The target is dihydrofolate reductase from Paenibacillus, the enzyme that reduces dihydrofolate to tetrahydrofolate. Its binding site spans helices and neighbouring loops, mixing nonpolar side chains with charged ones. The binder is a nanobody. Every structure and verdict here comes from computation, and none from experiment.

Target sequence: MKIALIAAIGKNGELGLNGDLPWKIPEDLKYFRTMTEGNVLVMGRKTFESIKKPLRNRTVIVVTTKQNYDIEIPGYQVMNTIGEVMEYCYKNNVSNLYVAGGGEMYKNFLAIADLMYLTRVDAEFEADTYFPIGEIEGGRLWRSVTTLPQTDLNSEYTYRFEVYER

Starting nanobody: EVQLVESGGGTVQPGGSLRLSCEVSGTIFDIYAMGWDRQAPGKQRELVATILDDGFKRYADSVKGRFAISRDKDKNTVYLEMNNLKPEDTAVYYCDVALFDFRLKPFLYSWGQGTQVTVSS

Computed backbone of the complex, before any changes:
Amino acid sequence: MKIALIAAIGKNGELGLNGDLPWKIPEDLKYFRTMTEGNVLVMGRKTFESIKKPLRNRTVIVVTTKQNYDIEIPGYQVMNTIGEVMEYCYKNNVSNLYVAGGGEMYKNFLAIADLMYLTRVDAEFEADTYFPIGEIEGGRLWRSVTTLPQTDLNSEYTYRFEVYER
Amino acid sequence: EVQLVESGGGTVQPGGSLRLSCEVSGTIFDIYAMGWDRQAPGKQRELVATILDDGFKRYADSVKGRFAISRDKDKNTVYLEMNNLKPEDTAVYYCDVALFDFRLKPFLYSWGQGTQVTVSS
Repeated sequence: MKIALIAAIGKNGELGLNGDLPWKIPEDLKYFRTMTEGNVLVMGRKTFESIKKPLRNRTVIVVTTKQNYDIEIPGYQVMNTIGEVMEYCYKNNVSNLYVAGGGEMYKNFLAIADLMYLTRVDAEFEADTYFPIGEIEGGRLWRSVTTLPQTDLNSEYTYRFEVYER
Repeated sequence: EVQLVESGGGTVQPGGSLRLSCEVSGTIFDIYAMGWDRQAPGKQRELVATILDDGFKRYADSVKGRFAISRDKDKNTVYLEMNNLKPEDTAVYYCDVALFDFRLKPFLYSWGQGTQVTVSS
């Protein structure tokens, strides 16, 4: 099984402000949906609550420490720990586990991840949540293996898609 | 200043066992994860084992079932028990630690100087 972090980050690792993305980049949303479709996706409760429309055609695991938290959406499950997520994935012969935010989810899975799919937005933003970008620059054995340019030349932002593996 | 001190390396015959240890000192930051990497001569450095703060463990496929990682939280020490050693396990083994510094928000990642493990026929 491969564990992949998937994130879009600003120049300084900016992830979000008050539960919202600091940008609107349709190509990045499409990239995220394409990469995670048909796979298992894990995210934190706050990230789940910020999503305006349910994600379809994939299994979504929401991690929370809250008691009696329930989600009545097909394909969604609630779990409390990384160990529970990993046990589920092993029992179901999951090939790829994608990790979406927030910052706590990236922090928790970073030490055991095999891949990072990072959309690098070439701008600075006000943010209250950050990706641990120090891991990209001097972390444990990460290597950049692919960089793809944006194809949407009408975007307000300059960005690129990076892939790291180890 | 964070210091990592590896010990327990040495030379062993195939099928033998070694126990590596690594003590982490000089930090007031929370240790989020601890692990072991290795680098064989002429090869890329590779992950061997990782243990998370909650006790979750992950191993490289090449060592699964033969190696065991463990942690003593009171001593900030991580261990690697290596059983049924093979010539392919010959490498310098590096202890590593991921520290969370809530003041800086990025992870601090540090590793030791390494300890040699040699498996010779």

Residues are numbered sequentially along each chain, without an antibody numbering scheme. Each step mutates the parent, meaning the best binder so far.

Step 1 combines p.Arg58Lys, p.Ala98Leu, p.Phe102Ala and p.Tyr109Arg. I'd call the set a heavy loser for predicted binding. In the parent, CDR2's Arg58 forms a salt bridge with target Asp114, hydrogen-bonds to the backbone of Met1 and Ile112, and packs against Ile3 and Ile112. CDR3's Tyr109 rests on target Gly139 and Arg140, while binder positions 98 and 102 make no steady contact. The variant cannot be placed reliably, and no single mutation can be blamed.

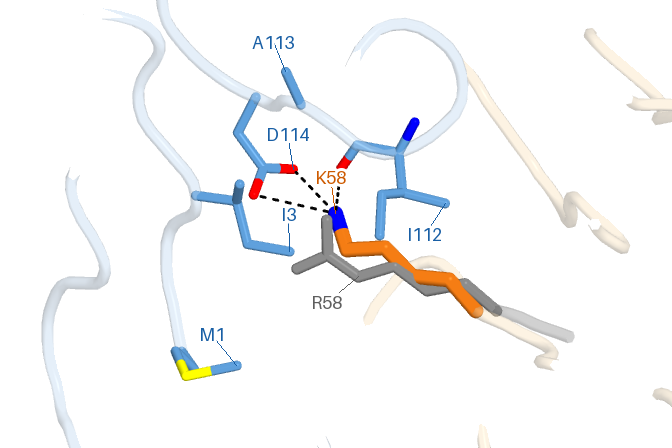
The site of p.Arg58Lys near target Ile112 and Asp114, with the old side chain gray, the new one orange and target residues blue. Here and below, any dashes link polar atoms that lie close in one sampled model; a bond that most other predictions lack is treated as absent in the text.

Step 2 makes p.Tyr32Val in CDR1. By the model's reckoning, this variant binds more weakly than the parent. The tyrosine lies against target Lys107 and Asn108 and hydrogen-bonds to their backbone. Valine is shorter and has no hydroxyl, which probably explains why no convincing pose emerges.

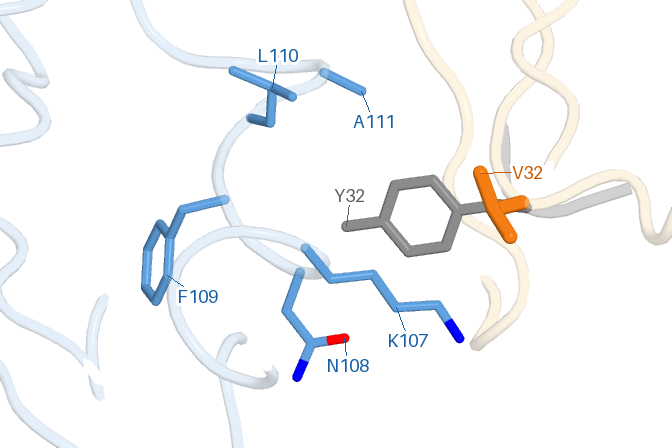
The p.Tyr32Val mutation beside target Lys107 and Asn108.

Step 3 brings together p.Leu52Ala, p.Phe100Ala, p.Pro106Phe and p.Phe107Ser, which are expected to lower affinity sharply. Binder Leu52, Phe100 and Phe107 cover target Ile112, Lys107 and Leu110 respectively; binder Pro106 has no steady partner. Shrinking three hydrophobic side chains at once plausibly strips away too much buried surface, and the pose becomes uncertain.

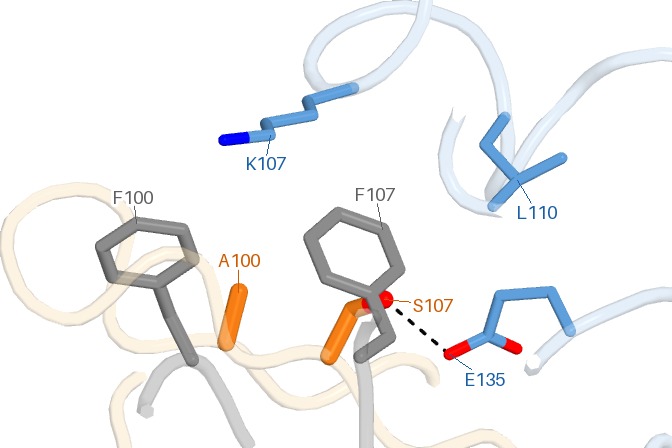
The p.Phe107Ser and p.Phe100Ala mutations with target Lys107, Leu110 and Glu135.

Step 4 pairs p.Phe56Val with p.Phe107Tyr. The variant is predicted to lose affinity. CDR2's Phe56 spreads over target Gly83, Met86 and Ile112, a patch that valine may be too small to cover. The other mutation adds a polar hydroxyl to the ring that meets target Leu110. With no dependable pose, either could be responsible.

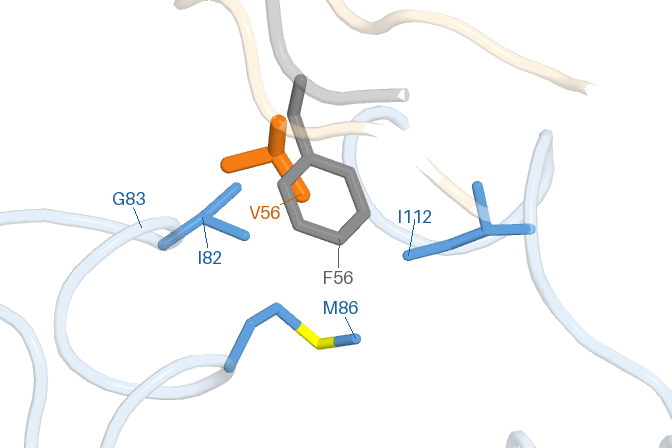
The p.Phe56Val mutation among target Ile82, Gly83, Met86 and Ile112.

Step 5 pairs p.Phe56Tyr with p.Pro106Arg. The computed outcome is an improvement, and both enter the parent. Tyr56 keeps the ring's contacts and also reaches target Ile82, whereas Arg106, like the proline, has no steady contact. Elsewhere, binder Phe107 gains target Pro132, Tyr32 loses its backbone hydrogen bonds, and Phe100 leaves target Lys107. Broader packing at position 56 is a reasonable explanation, though a change in CDR3's shape could contribute.

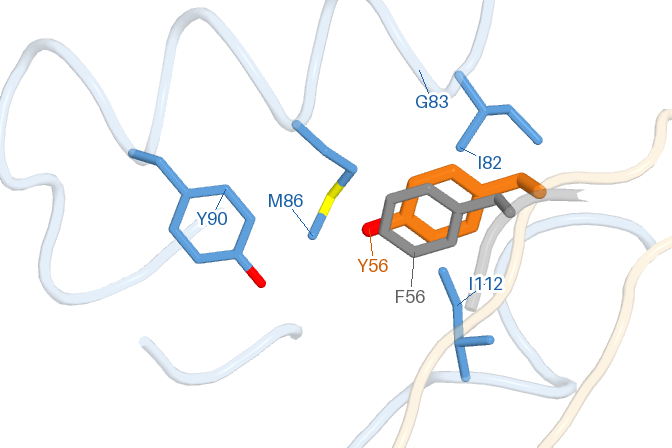
The p.Phe56Tyr mutation with target Ile82, Met86, Tyr90 and Ile112.

Step 6 introduces p.Tyr32Trp and p.Thr50Trp. I'd call the pair a major loser for modelled binding. Binder Tyr32 now touches target Lys107 and hydrogen-bonds to Glu135. CDR2's Thr50 fits against target Ala111 and Ile112 and hydrogen-bonds to Arg140. Tryptophan removes both hydroxyls and may crowd these spots, but the complex is too uncertain to confirm that.

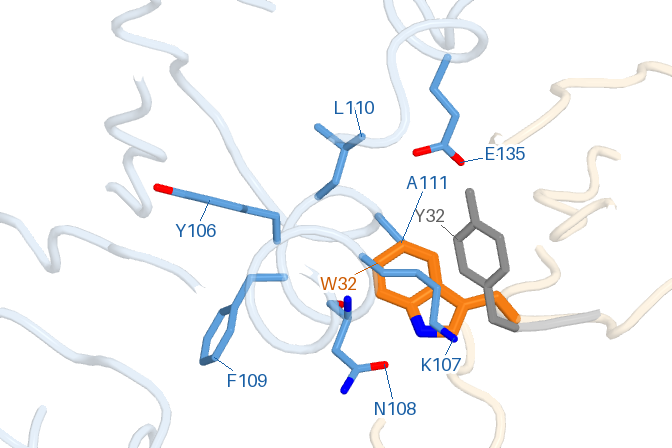
The p.Tyr32Trp variant laid onto the parent's pose, near target Lys107, Asn108 and Glu135.

Step 7 makes p.Tyr109Asp. The model reckons this a weaker binder than the parent. The tyrosine packs against target Glu135, Gly139 and Arg140; aspartate retains only Glu135, setting one negative charge beside another. Framework residues Trp36 and Asp37 also lose their hydrogen bond and salt bridge, respectively, to target Arg140. Shorter reach and charge repulsion are both likely costs.

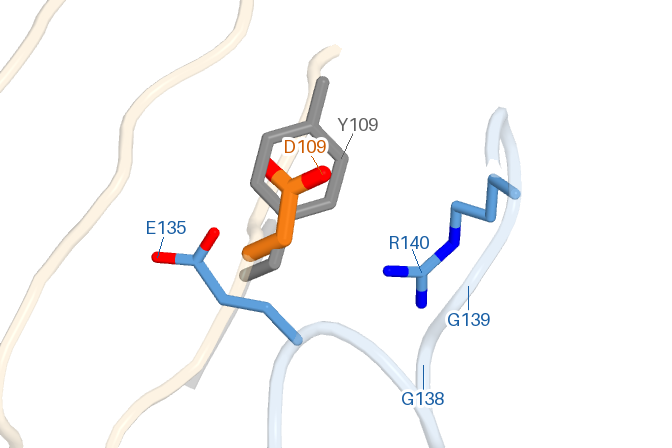
The p.Tyr109Asp mutation beside target Glu135, Gly139 and Arg140.

Step 8 combines p.Asp30Arg, p.Asp54Glu, p.Arg58Lys and p.Arg106Glu. Together they are expected to raise affinity, and all four carry forward. CDR1's position 30, previously without a steady partner, forms a salt bridge with target Glu104, which binder Tyr32 now hydrogen-bonds to as well. In CDR2, Asp54 only grazed target Ile82, but Glu54 packs on Thr81 and Ile82 and hydrogen-bonds to the backbone of Ile82 and Gly83.

Binder Lys58 gives up target Met1 and Ile3 while keeping Ile112 and the Asp114 salt bridge. Binder Glu106 makes no steady contact, and some framework contacts with target Arg140 disappear. The new polar links probably outweigh the losses, although none is tested alone.

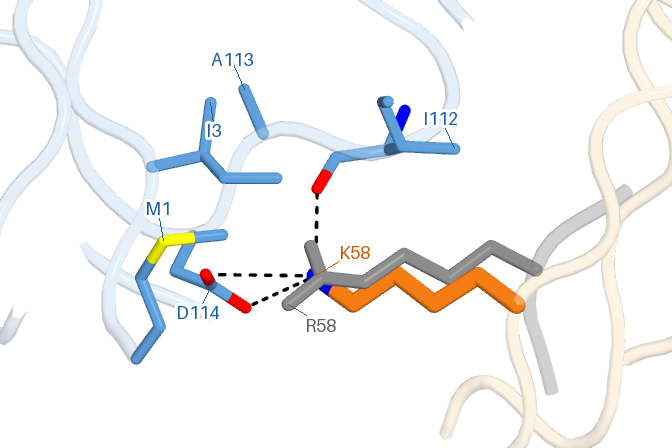
The p.Arg58Lys mutation with target Met1, Ile3, Ile112 and Asp114.

Step 9 makes p.Lys105Gly in CDR3. This variant is predicted to give up affinity. Neither residue touches the target steadily, so contacts do not explain the result. Glycine may make the loop more flexible, but that is conjecture.

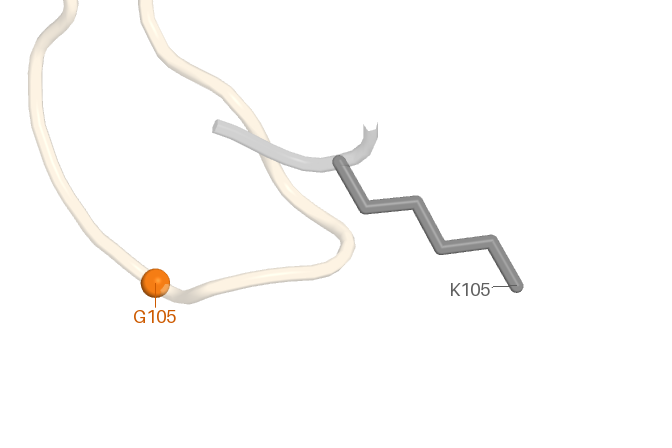
The p.Lys105Gly mutation, with the old binder laid onto the new pose and no target residue close enough to draw.

Step 10 pairs p.Tyr56Leu with p.Lys58Tyr. The modelled outcome is a large loss, with no trustworthy pose. Leucine replaces the flat ring lying on target Gly83, Met86 and Ile112. Tyrosine replaces the lysine that holds target Ile112 and Asp114, and it cannot form a salt bridge. Either change could undermine CDR2's grip.

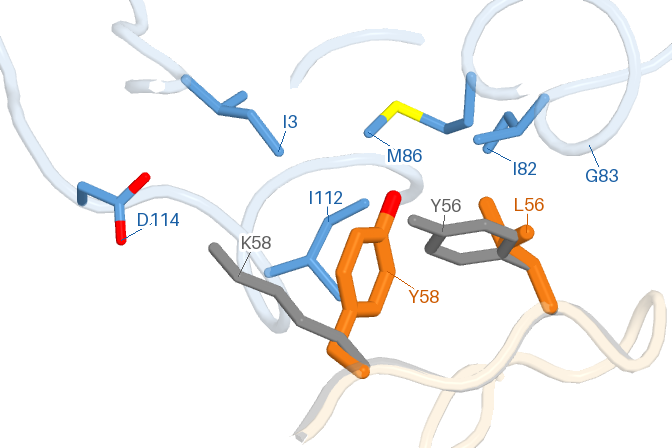
The p.Lys58Tyr and p.Tyr56Leu variant laid onto the parent's pose, near target Met86, Ile112 and Asp114.

Step 11 makes p.Tyr32Thr. I'd call it a severe loser for predicted binding. The tyrosine hydrogen-bonds to target Glu104 and packs against Glu104, Lys107 and Asn108, whereas threonine makes no steady contact. Binder Arg30 also loses its salt bridge, and Glu54 loses contacts with target Thr81 and Ile82. A hydroxyl on a short side chain seems insufficient: as with valine, the ring's reach is missing.

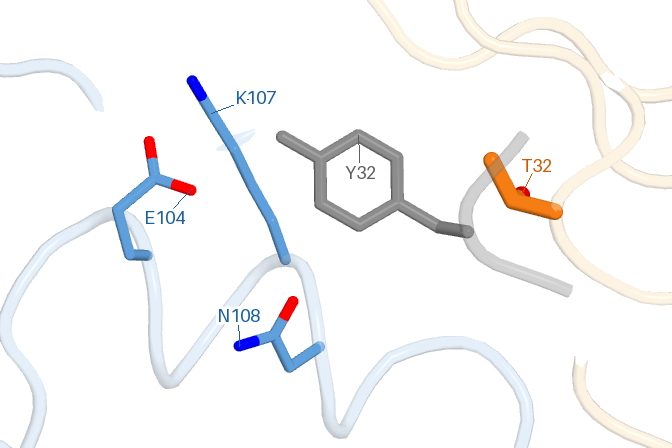
The p.Tyr32Thr mutation facing target Glu104, Lys107 and Asn108.

Step 12 makes p.Ala98Leu in CDR3. By the model's reckoning, the variant binds more strongly, and it becomes the parent. Alanine has no steady contact, but leucine reaches target Leu110 and Glu135, probably filling spare room with nonpolar surface. The same mutation appears in step 1, which shows how a group's result can hide a useful member.

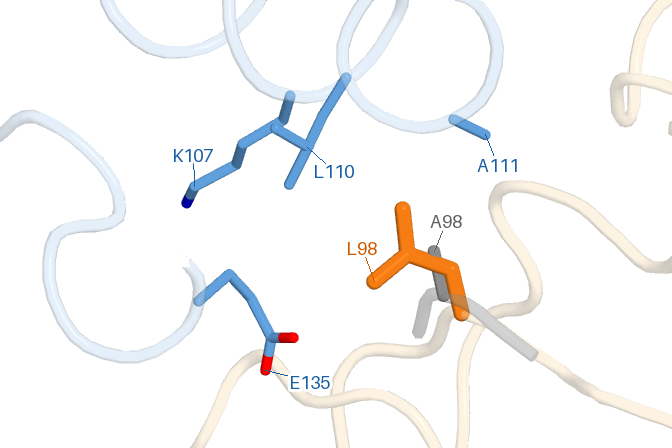
The p.Ala98Leu mutation near target Leu110, Ala111 and Glu135.

Step 13 combines p.Phe29Ser, p.Ala33Ser, p.Glu54Asp and p.Tyr109Arg. They are expected to increase affinity, and all are kept. Binder position 29 still has no steady contact, and position 33 still just brushes target Ala111. The restored Asp54 stops packing on target Ile82 but keeps Thr81 and both backbone hydrogen bonds.

Binder Tyr109 had hydrogen bonds to target Arg140 and, through backbone, Glu135. Arg109 instead forms a salt bridge with Glu135 and packs on Leu141, though it sits near the like charge of target Arg166. Binder Arg30 gains a hydrogen bond to target Asn108, and framework Trp111 meets Leu141, while framework Asp37 and Leu47 lose their hold on Arg140. Charge pairing at position 109 would fit the earlier result with aspartate, but this step does not isolate it.

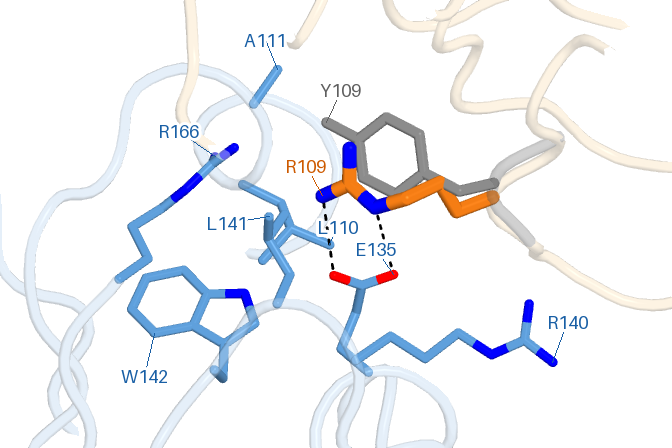
The p.Tyr109Arg mutation among target Glu135, Arg140, Leu141 and Arg166.

Step 14 combines p.Arg30Lys, p.Asp54Asn, p.Tyr56Asn and p.Arg109Ile. The variant is predicted to lose a great deal of affinity, and its placement is unresolved. Binder Tyr56, which by now also hydrogen-bonds to target Tyr90, loses its ring. Isoleucine cannot pair with target Glu135. Asparagine removes the charge beside the backbone of target Ile82 and Gly83, and lysine may not bridge Glu104 and Asn108 as arginine does. These possible costs cannot be separated.

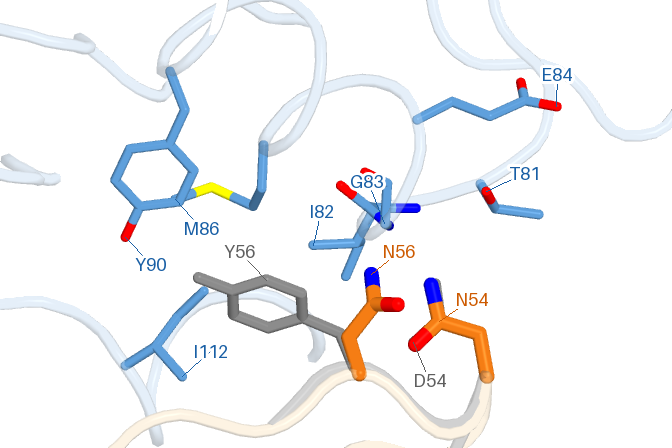
The p.Tyr56Asn and p.Asp54Asn mutations laid onto the parent's pose, near target Ile82, Gly83, Met86 and Tyr90.

Step 15 makes p.Lys58Trp. The computed outcome is a steep loss. Lysine packs on target Ile112, hydrogen-bonds to its backbone and pairs with Asp114. Tryptophan is bulky and uncharged, and no reliable pose remains. Since both arginine and lysine are accommodated here, a flexible, positive side chain appears to matter.

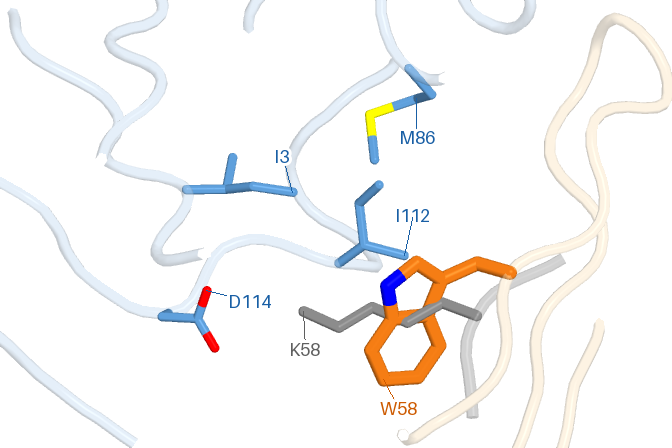
The p.Lys58Trp mutation beside target Ile3, Met86, Ile112 and Asp114.

The best design is the product of step 13, with a confidently modelled interface and far better predicted binding than the start. It carries p.Phe29Ser, p.Asp30Arg, p.Ala33Ser, p.Phe56Tyr, p.Arg58Lys, p.Ala98Leu, p.Pro106Glu and p.Tyr109Arg.

Final nanobody: EVQLVESGGGTVQPGGSLRLSCEVSGTISRIYSMGWDRQAPGKQRELVATILDDGYKKYADSVKGRFAISRDKDKNTVYLEMNNLKPEDTAVYYCDVLLFDFRLKEFLRSWGQGTQVTVSS

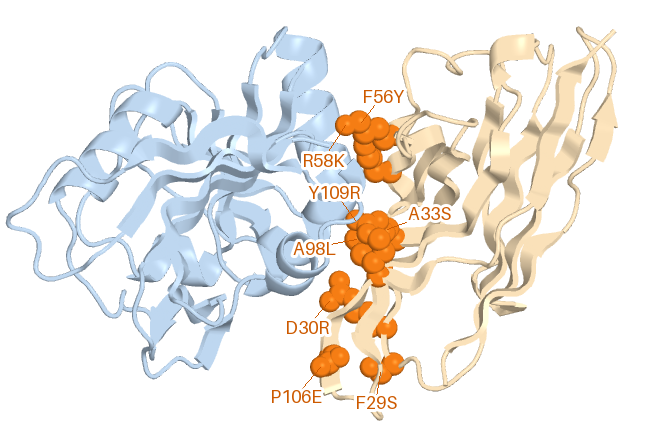
The whole final complex, target pale blue and binder pale orange, with side chains that differ from the start as orange spheres.

For this target, the predictions favor hydrophobic packing bordered by matched charges. Single mutations give the firmest support to three binder positions: tyrosine at 32 against target Glu104, Lys107 and Asn108; a positive side chain at 58 for target Asp114; and leucine at 98 against target Leu110.

Grouped mutations suggest an aromatic ring at binder position 56 over target Met86 and Ile112, arginines at 30 and 109 for target Glu104 and Glu135, and an acidic residue at 54 for the backbone of target Ile82 and Gly83. Binder Thr50, Leu52 and Phe107 complete the packing, and framework Asp37 pairs with target Arg166. The predictions argue against short side chains at binder position 32, aromatics at 58, aspartate at 109, glycine at 105 and, less certainly, removing the ring at 56.